Nanobody substitutions against UPF0235 protein CL469_00980

The surface that the nanobody covers on UPF0235 protein CL469_00980, from an Acidimicrobiaceae bacterium, runs from a loop and short helical turn across to a neighbouring strand and the base of the last helix. Tyrosine, proline and aliphatic side chains sit there among charged residues. All structures and outcomes here are model predictions, so experiments might show different effects on binding.

Target sequence, possibly one domain of the protein: MENSCIIEARVIPRAQEQKILLQGEIIKIRITEAPVGGRGNESVCRILAKSLKIPKYLISIRSGHKSKKKRVLIEGLSEHEVKKRLSKLAD

Starting nanobody: EVQLVESGGGLVQTGGSLRLSCTASGSLSNFDAMGWYRQVPGTQYELVAGITNSGKAFYEDSVKGRFTISRDNAKNTLYLQMNSLKPEDTGMYYCAGFNFATAKVSWGQGTQVTVSS

Co-folded model of the target and the binder:
């Protein structure tokens, strides 16, 4: 049994606060870092792990390491469950 | 509440092997993922190895090729086989279990691993 998914995240860098927004089917991730140099990728994984309440080692960037559009592998949750948990964070 | 109890730690010389066990008071199926973490004195906790319910394993770079995580659901036990031990592997080793639905993390009490020169 393997519940994994790949989501597309749109990264919004240099934001005033770290935040995840589910806008329709688009997962937008606000980070305070610049998008260059890998620290942004670390923040994306960290923020997702915290928001989804799963260990960070289950989250990895599959593609888009130097792009605002990132494909993110999430081990242990289906896409439906990921979006369900993220929708609970939207006000 | 599922409790985790580690065993198998001890004193071993460089190059030696140890097998850690982590036995759960209930079914391991209560956890969506499990892991071994260690704390070397003066440092933060670090992941050593993780494993998902499907059996996919993850390893910290410094232990790849030397350590193997596995589990036996019938015995409710998570294992860490540690080969080619180095003094840098010295630390307190903790078993952790993650329940994604409840967001609870269960931790064991730890088992000491000491690798002498």
């Amino acid at each position: 049994m393997e519940n994994s998914c790949i989501i597309e995240a749109r990264v919004i860098p240099r934001a005033q606060e770290q935040k995840i927004l589910l806008q329709g089917e688009i997962i937008k991730i606000r980070i305070t870092e610049a998008p260059v140099g890998g620290r942004g990728n670390e923040s994306v994984c960290r923020i997702l792990a915290k928001s989804l309440k799963i260990p960070k080692y289950l989250i990895s960037i599959r593609s888009g390491h130097k792009s605002k559009k990132k494909r993110v592998l999430i081990e242990g949750l289906s896409e439906h469950e990921v979006k369900k948990r993220l929708s609970k964070l939207a006000d | 509440e599922v409790q985790l109890v580690e065993s198998g730690g001890g004193l071993v010389q460089t190059g030696g092997s140890l097998r850690l066990s982590c036995t759960a008071s209930g079914s391991l199926s209560n956890f969506d993922a499990m892991g071994w973490y260690r704390q070397v004195p003066g440092t933060q906790y670090e992941l050593v190895a993780g494993i998902t319910n499907s059996g996919k394993a993850f390893y910290e770079d410094s232990v790849k090729g030397r350590f193997t995580i596995s589990r036996d659901n019938a015995k409710n036990t998570l294992y860490l086989q540690m080969n080619s031990l180095k003094p840098e592997d010295t630390g307190m080793y903790y078993c952790a279990g993650f329940n994604f639905a409840t967001a609870k993390v269960s931790w064991g009490q730890g088992t000491q691993v000491t690798v002498s020169s």

Numbering is sequential along each chain and follows no antibody scheme. At the start, the target's Y57 lies against the binder's framework L47 and CDR2 F58 and hydrogen bonds to the backbone of CDR1 M34. The binder's K56 pairs with target E75, while its CDR3 residues F98 and F100 cover the loop around target P55. Each step makes substitutions in the baseline, the best design so far, and is compared with it.

A33L/K56Y ranks far lower than the starting design. The binder's A33, in CDR1, only grazes target Y57 and L58, so leucine may lack room there, and tyrosine at binder position 56 cannot keep the salt bridge to target E75. The variant has no reliable placement on the target, and either substitution could be responsible.

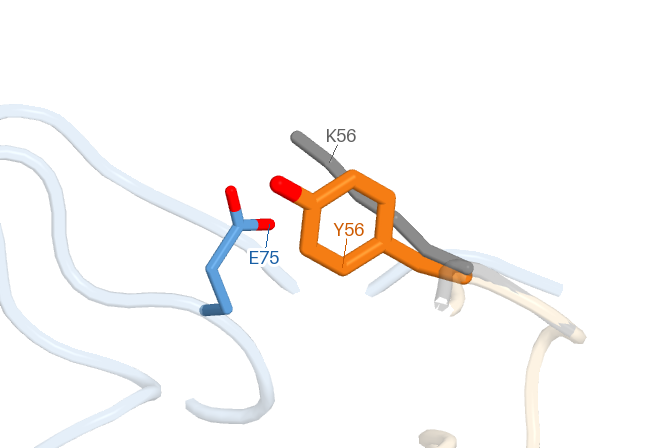
Binder K56Y near target E75, with the variant laid onto the baseline pose, the old side chain gray, the new one orange and target residues blue. Here and below, any dashes link polar atoms that lie close in one sampled model; some don't hold up in repeat predictions, and the text doesn't count them.

G50T/S54A/F58P, all in CDR2, brings a large predicted loss and leaves the binding mode unresolved. The binder's F58 rests against target Y57, L58 and E75, and proline both removes that ring and constrains the backbone. Threonine also adds bulk near target Y57, while alanine removes the hydroxyl of binder S54, which touches target E2.

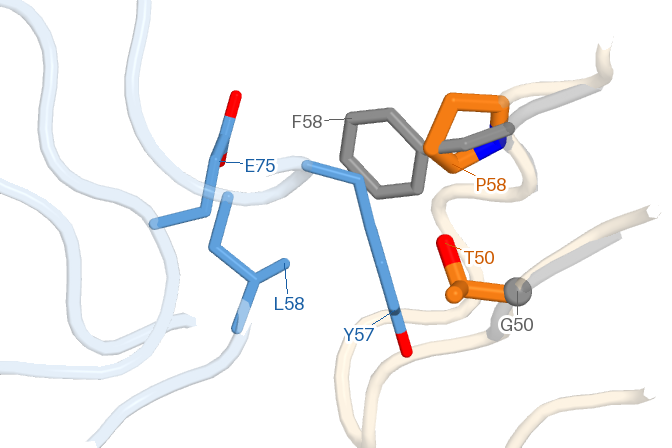
Binder F58P and G50T overlaid on the baseline pose, with target Y57, L58 and E75.

With F58L/T102S/A103S, the nanobody is much less likely to bind, by the model, and its position is uncertain. In CDR3, T102 has no lasting contact and A103 touches target K53. Losing the flat ring at binder position 58 is a plausible cause, but the two serines may contribute.

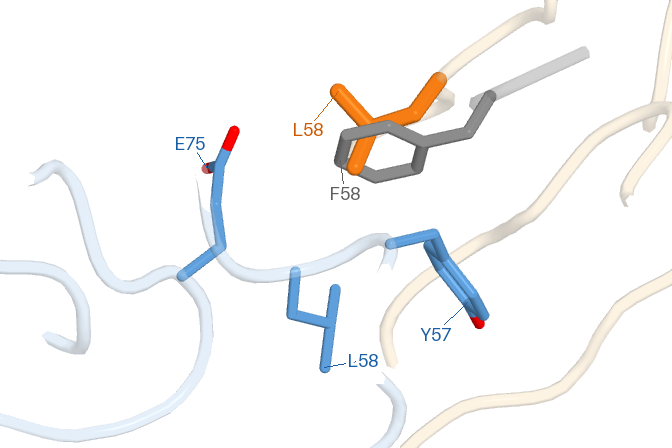
Binder F58L with target Y57, L58 and E75.

I51T/F58L ranks lower, though here a pose remains. The binder's residue 51 only brushes target Y57, whether isoleucine or threonine. Its new L58 still meets Y57 but no longer reaches target L58 or E75, which suggests that leucine fills the site less well than phenylalanine.

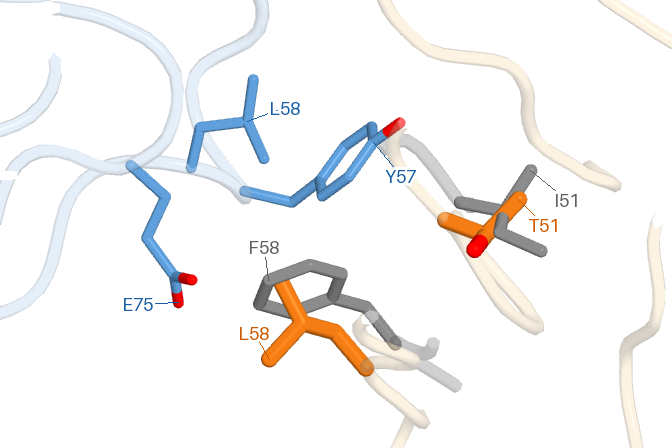
Binder F58L and I51T with target Y57, L58 and E75.

F58Y/F98M/A103W produces a large predicted loss. The model cannot settle on a complex, so the new contacts are unknown. Methionine replaces the binder ring that lies on target P55, tryptophan puts a bulky group beside target K53, and tyrosine adds a hydroxyl to the CDR2 ring.

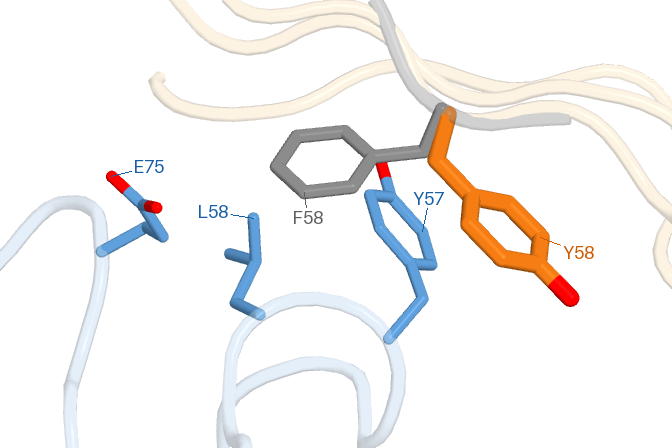
Binder F58Y superimposed on the baseline pose, with target Y57, L58 and E75.

The pair G35K/S54L also ranks far lower, with no dependable pose. The binder's G35 sits at the end of CDR1, just within reach of target Y57, and may have no space for a long, charged side chain. Leucine meanwhile puts a nonpolar group next to the target's acidic E2.

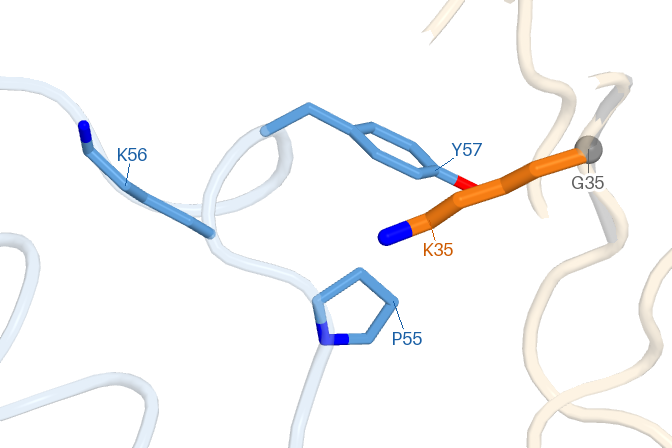
Binder G35K overlaid on the baseline pose, with target P55, K56 and Y57.

G50W alone makes the design much less likely to bind, by the model. The binder's glycine makes only glancing contact with target Y57, yet with tryptophan the complex is no longer well defined. The absence of a side chain probably leaves the room that Y57 needs.

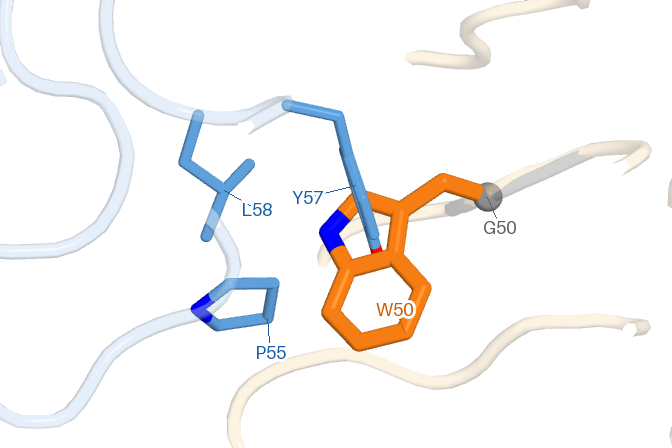
Binder G50W laid onto the baseline pose, with target P55, Y57 and L58.

F58Y by itself leaves the ranking about the same. Tyrosine keeps target Y57 and L58, but both it and binder K56 lose their packing against target E75. In exchange, binder A33 meets target P55, F98 reaches target I54, and the I51 backbone hydrogen bonds to target Y57. These shifts seem to cancel, which points to F98M or A103W in the earlier triple. The starting design remains the baseline.

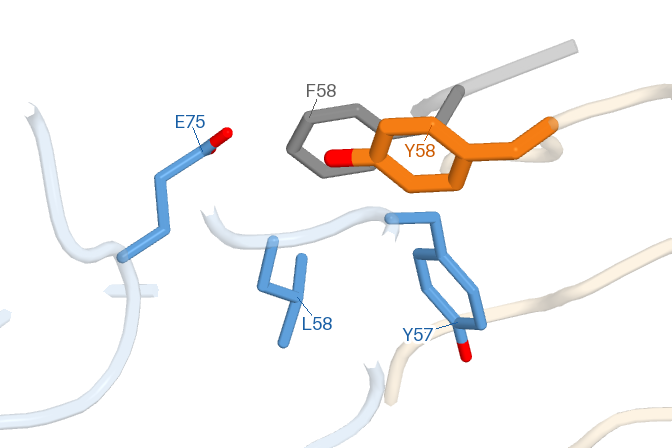
Binder F58Y with target Y57, L58 and E75.

For G35M/S54E/F58E, the predicted loss is large and no trustworthy pose emerges. The glutamates would put negative charge near the target's E2 and E75, and one replaces the ring against target Y57. Methionine may also crowd the space at binder G35.

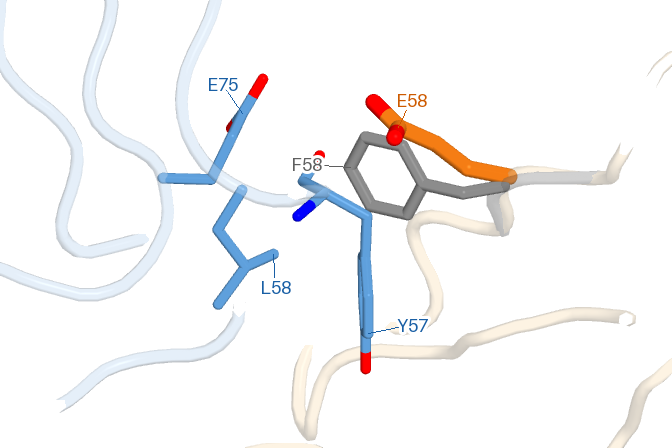
Binder F58E superimposed on the baseline pose, with target Y57, L58 and E75.

F58I/F100S ranks far lower and cannot be placed with confidence. It removes two interface rings at once. The binder's F100 spans target I54, P55, L58 and G76, a largely nonpolar patch that a small, polar serine is poorly suited to cover.

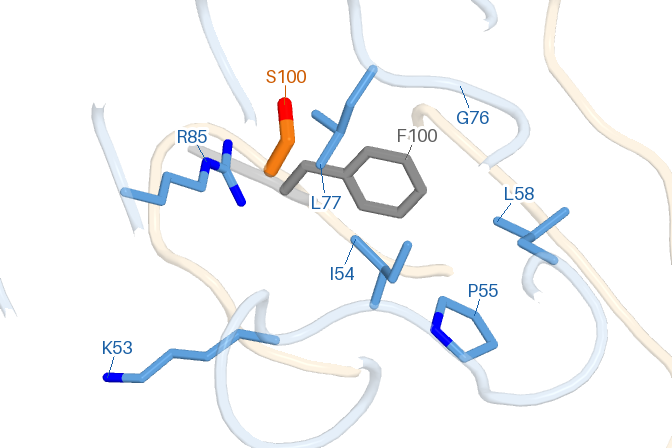
Binder F100S overlaid on the baseline pose, with target residues including I54, P55, L58 and G76.

G50K/F100L is much less likely to bind, by the model, again without a settled pose. Leucine keeps binder position 100 hydrophobic but changes its shape. Because lysine simultaneously fills the apparently tight space beside target Y57, this step says little about leucine itself.

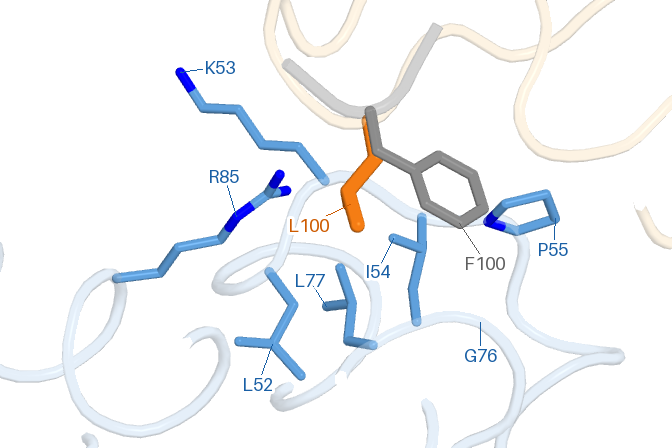
Binder F100L laid onto the baseline pose, with target residues including I54, P55 and G76.

N30I/F58H/F98W ranks higher and becomes the baseline. The binder's larger W98 covers target I54 as well as P55, a plausible source of the gain. H58 keeps a ring against target Y57 but gives up packing with target L58 and E75, and position 30 has no stable contact before or after. As with F58Y, binder A33 meets P55, the I51 backbone bonds to Y57, and K56 loses its packing on E75. The three substitutions share the credit.

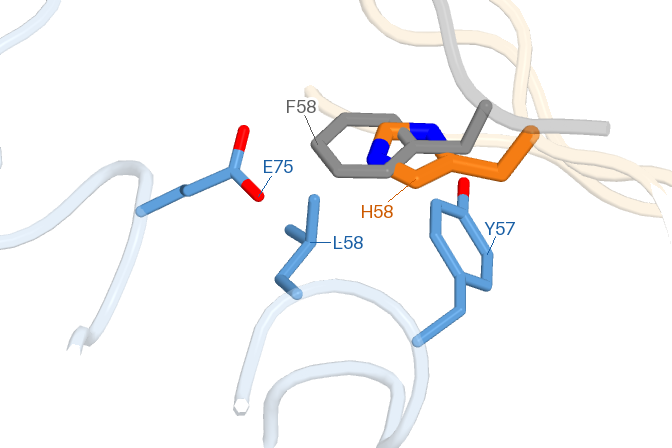
Binder F58H with target Y57, L58 and E75.

M34L/F100W gives a large predicted loss against this new baseline. The binder's backbone hydrogen bond from position 34 to target Y57 survives. W100 keeps target I54, P55 and L58, but trades G76 for L77 and lacks the backbone hydrogen bond that F100 now makes to target R85. The bigger ring may displace CDR3, although M34L could also matter.

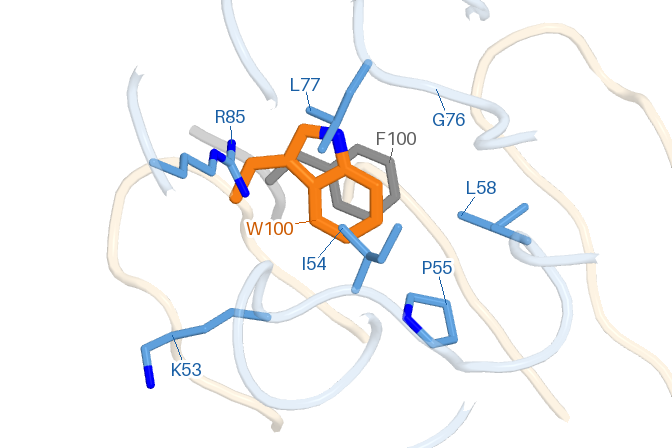
Binder F100W with target residues including I54, P55, L58, G76, L77 and R85.

With F100Y/A103N the design ranks far lower. The binder's Y100 touches target I54 and L77 but loses P55, L58, G76 and the bond to R85, while N103 still meets target K53. The contacts thus implicate the tyrosine, whose hydroxyl may be hard to accommodate in this nonpolar patch.

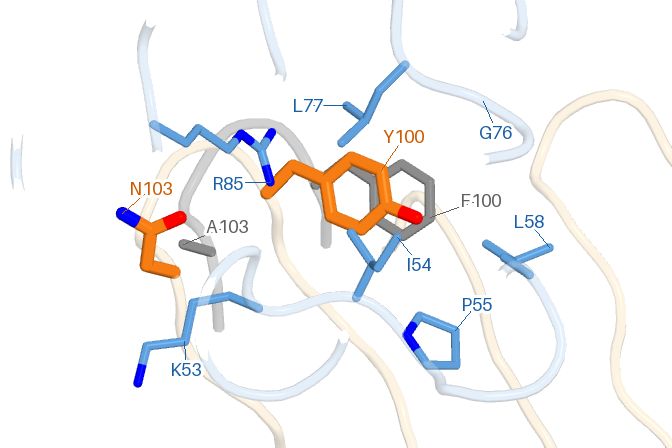
Binder F100Y and A103N with target residues including K53, I54, P55, L77 and R85.

G50L/A103W is another large predicted loss, with no credible pose. Every side chain tried at binder position 50 has come with this result, consistent with crowding of target Y57. That leaves the effect of tryptophan beside target K53 unresolved.

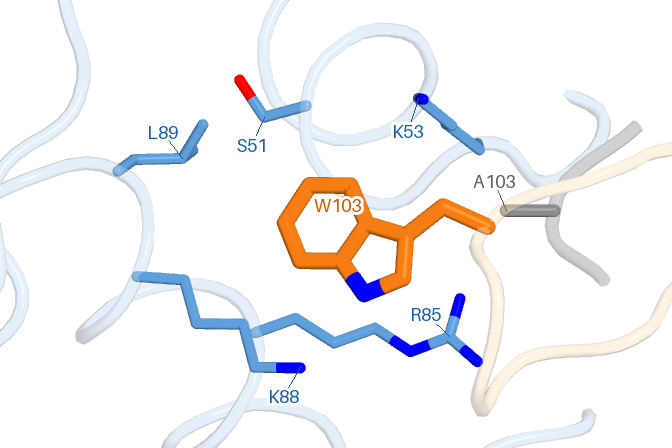
Binder A103W with target S51, K53, R85, K88 and L89.

A103E makes the nanobody more likely to bind, by the model, and is carried forward. Alanine touches only target K53, whereas glutamate keeps that contact, reaches target R85 and forms a salt bridge with it. As the sole substitution it earns the credit, probably by bringing an acid to this basic edge of the site.

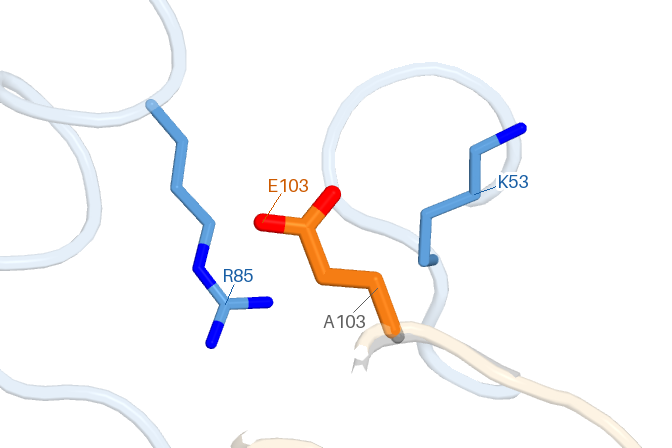
Binder A103E with target K53 and R85.

W98F/A101W ranks lower. Back at phenylalanine, binder position 98 keeps target P55 but loses I54, and W101 lacks even alanine's slight contact with target R85. Binder A33 also leaves P55, and E103 packs less closely against R85. This supports tryptophan at 98, though A101W clouds the comparison.

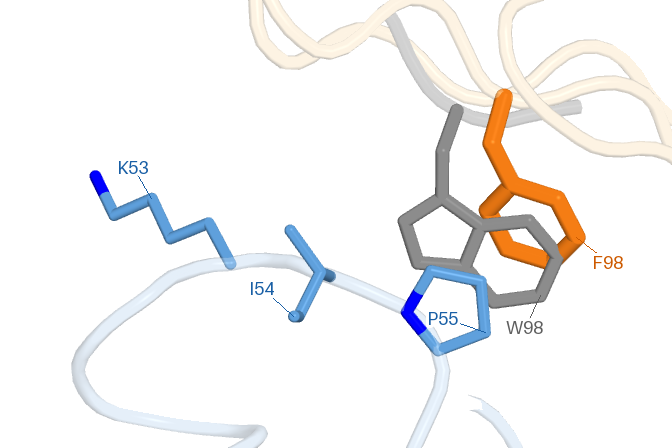
Binder W98F with target K53, I54 and P55.

K56F/E103I leads to a large predicted loss. The binder's F56 hardly reaches target E75, and I103 keeps target K53 but not R85, so both salt bridges disappear. Binder A33 loses target P55 too. Hydrophobic side chains appear to be poor replacements for these charges, though their separate costs are unknown.

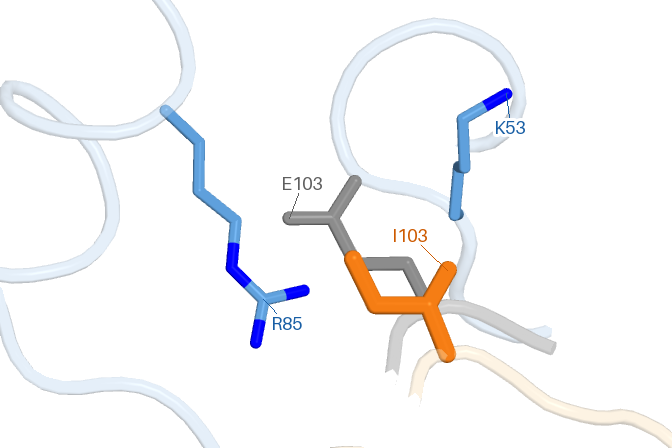
Binder E103I with target K53 and R85.

T52L/V105A yields a predicted gain and is kept. In CDR2, the binder's threonine only skims target L58, whereas leucine sits firmly against it, adding nonpolar contact where H58 had given some up. Binder position 105 has no persistent contact either way, so leucine is the likelier cause, although it is not tested alone.

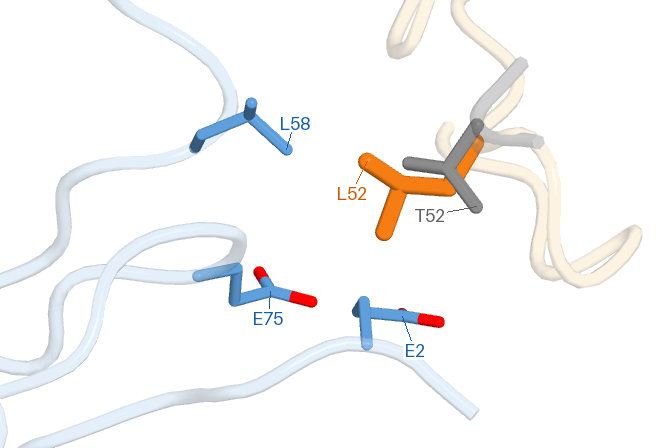
Binder T52L with target E2, L58 and E75.

The best design overall carries N30I/T52L/F58H/F98W/A103E/V105A. It ranks far higher than the start, and its interface is predicted with confidence. In this complex the binder's H58 also hydrogen bonds to target E75, and its F100 extends to target L77.

Final nanobody: EVQLVESGGGLVQTGGSLRLSCTASGSLSIFDAMGWYRQVPGTQYELVAGILNSGKAHYEDSVKGRFTISRDNAKNTLYLQMNSLKPEDTGMYYCAGWNFATEKASWGQGTQVTVSS

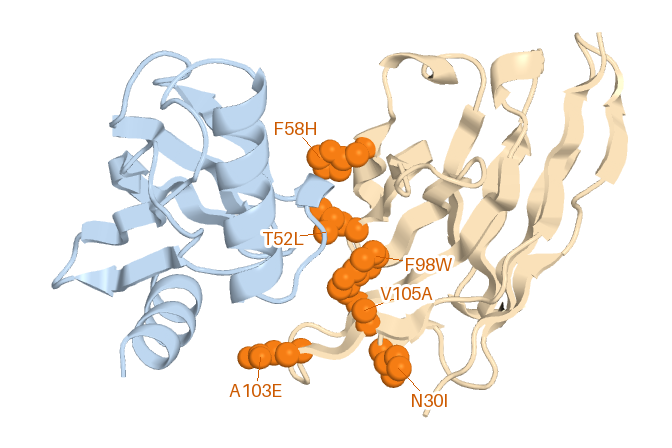
The whole final complex, with the target pale blue, the binder pale orange and side chains that differ from the start as orange spheres.

The predictions favor a binder that makes room for target Y57 and surrounds it. That means keeping the binder's G50 and probably G35, the L47 contact, and the backbone hydrogen bonds from positions 34 and 51. Binder position 58 does best with a ring: phenylalanine and tyrosine are about equal, and histidine appears in the best design. Over the target's nonpolar I54, P55 and L58, the model prefers tryptophan at binder position 98, phenylalanine at 100 and leucine at 52, though these preferences come from combined substitutions.

At the edges, the predictions favor complementary charges, with binder K56 facing target E75 and binder E103 facing target R85, even though E103 also lies near the target's acidic E81. The changes to avoid are side chains at the two glycines, nonaromatic residues at binder position 58, replacement of F100 even by another aromatic, and hydrophobic residues in place of the salt-bridging charges.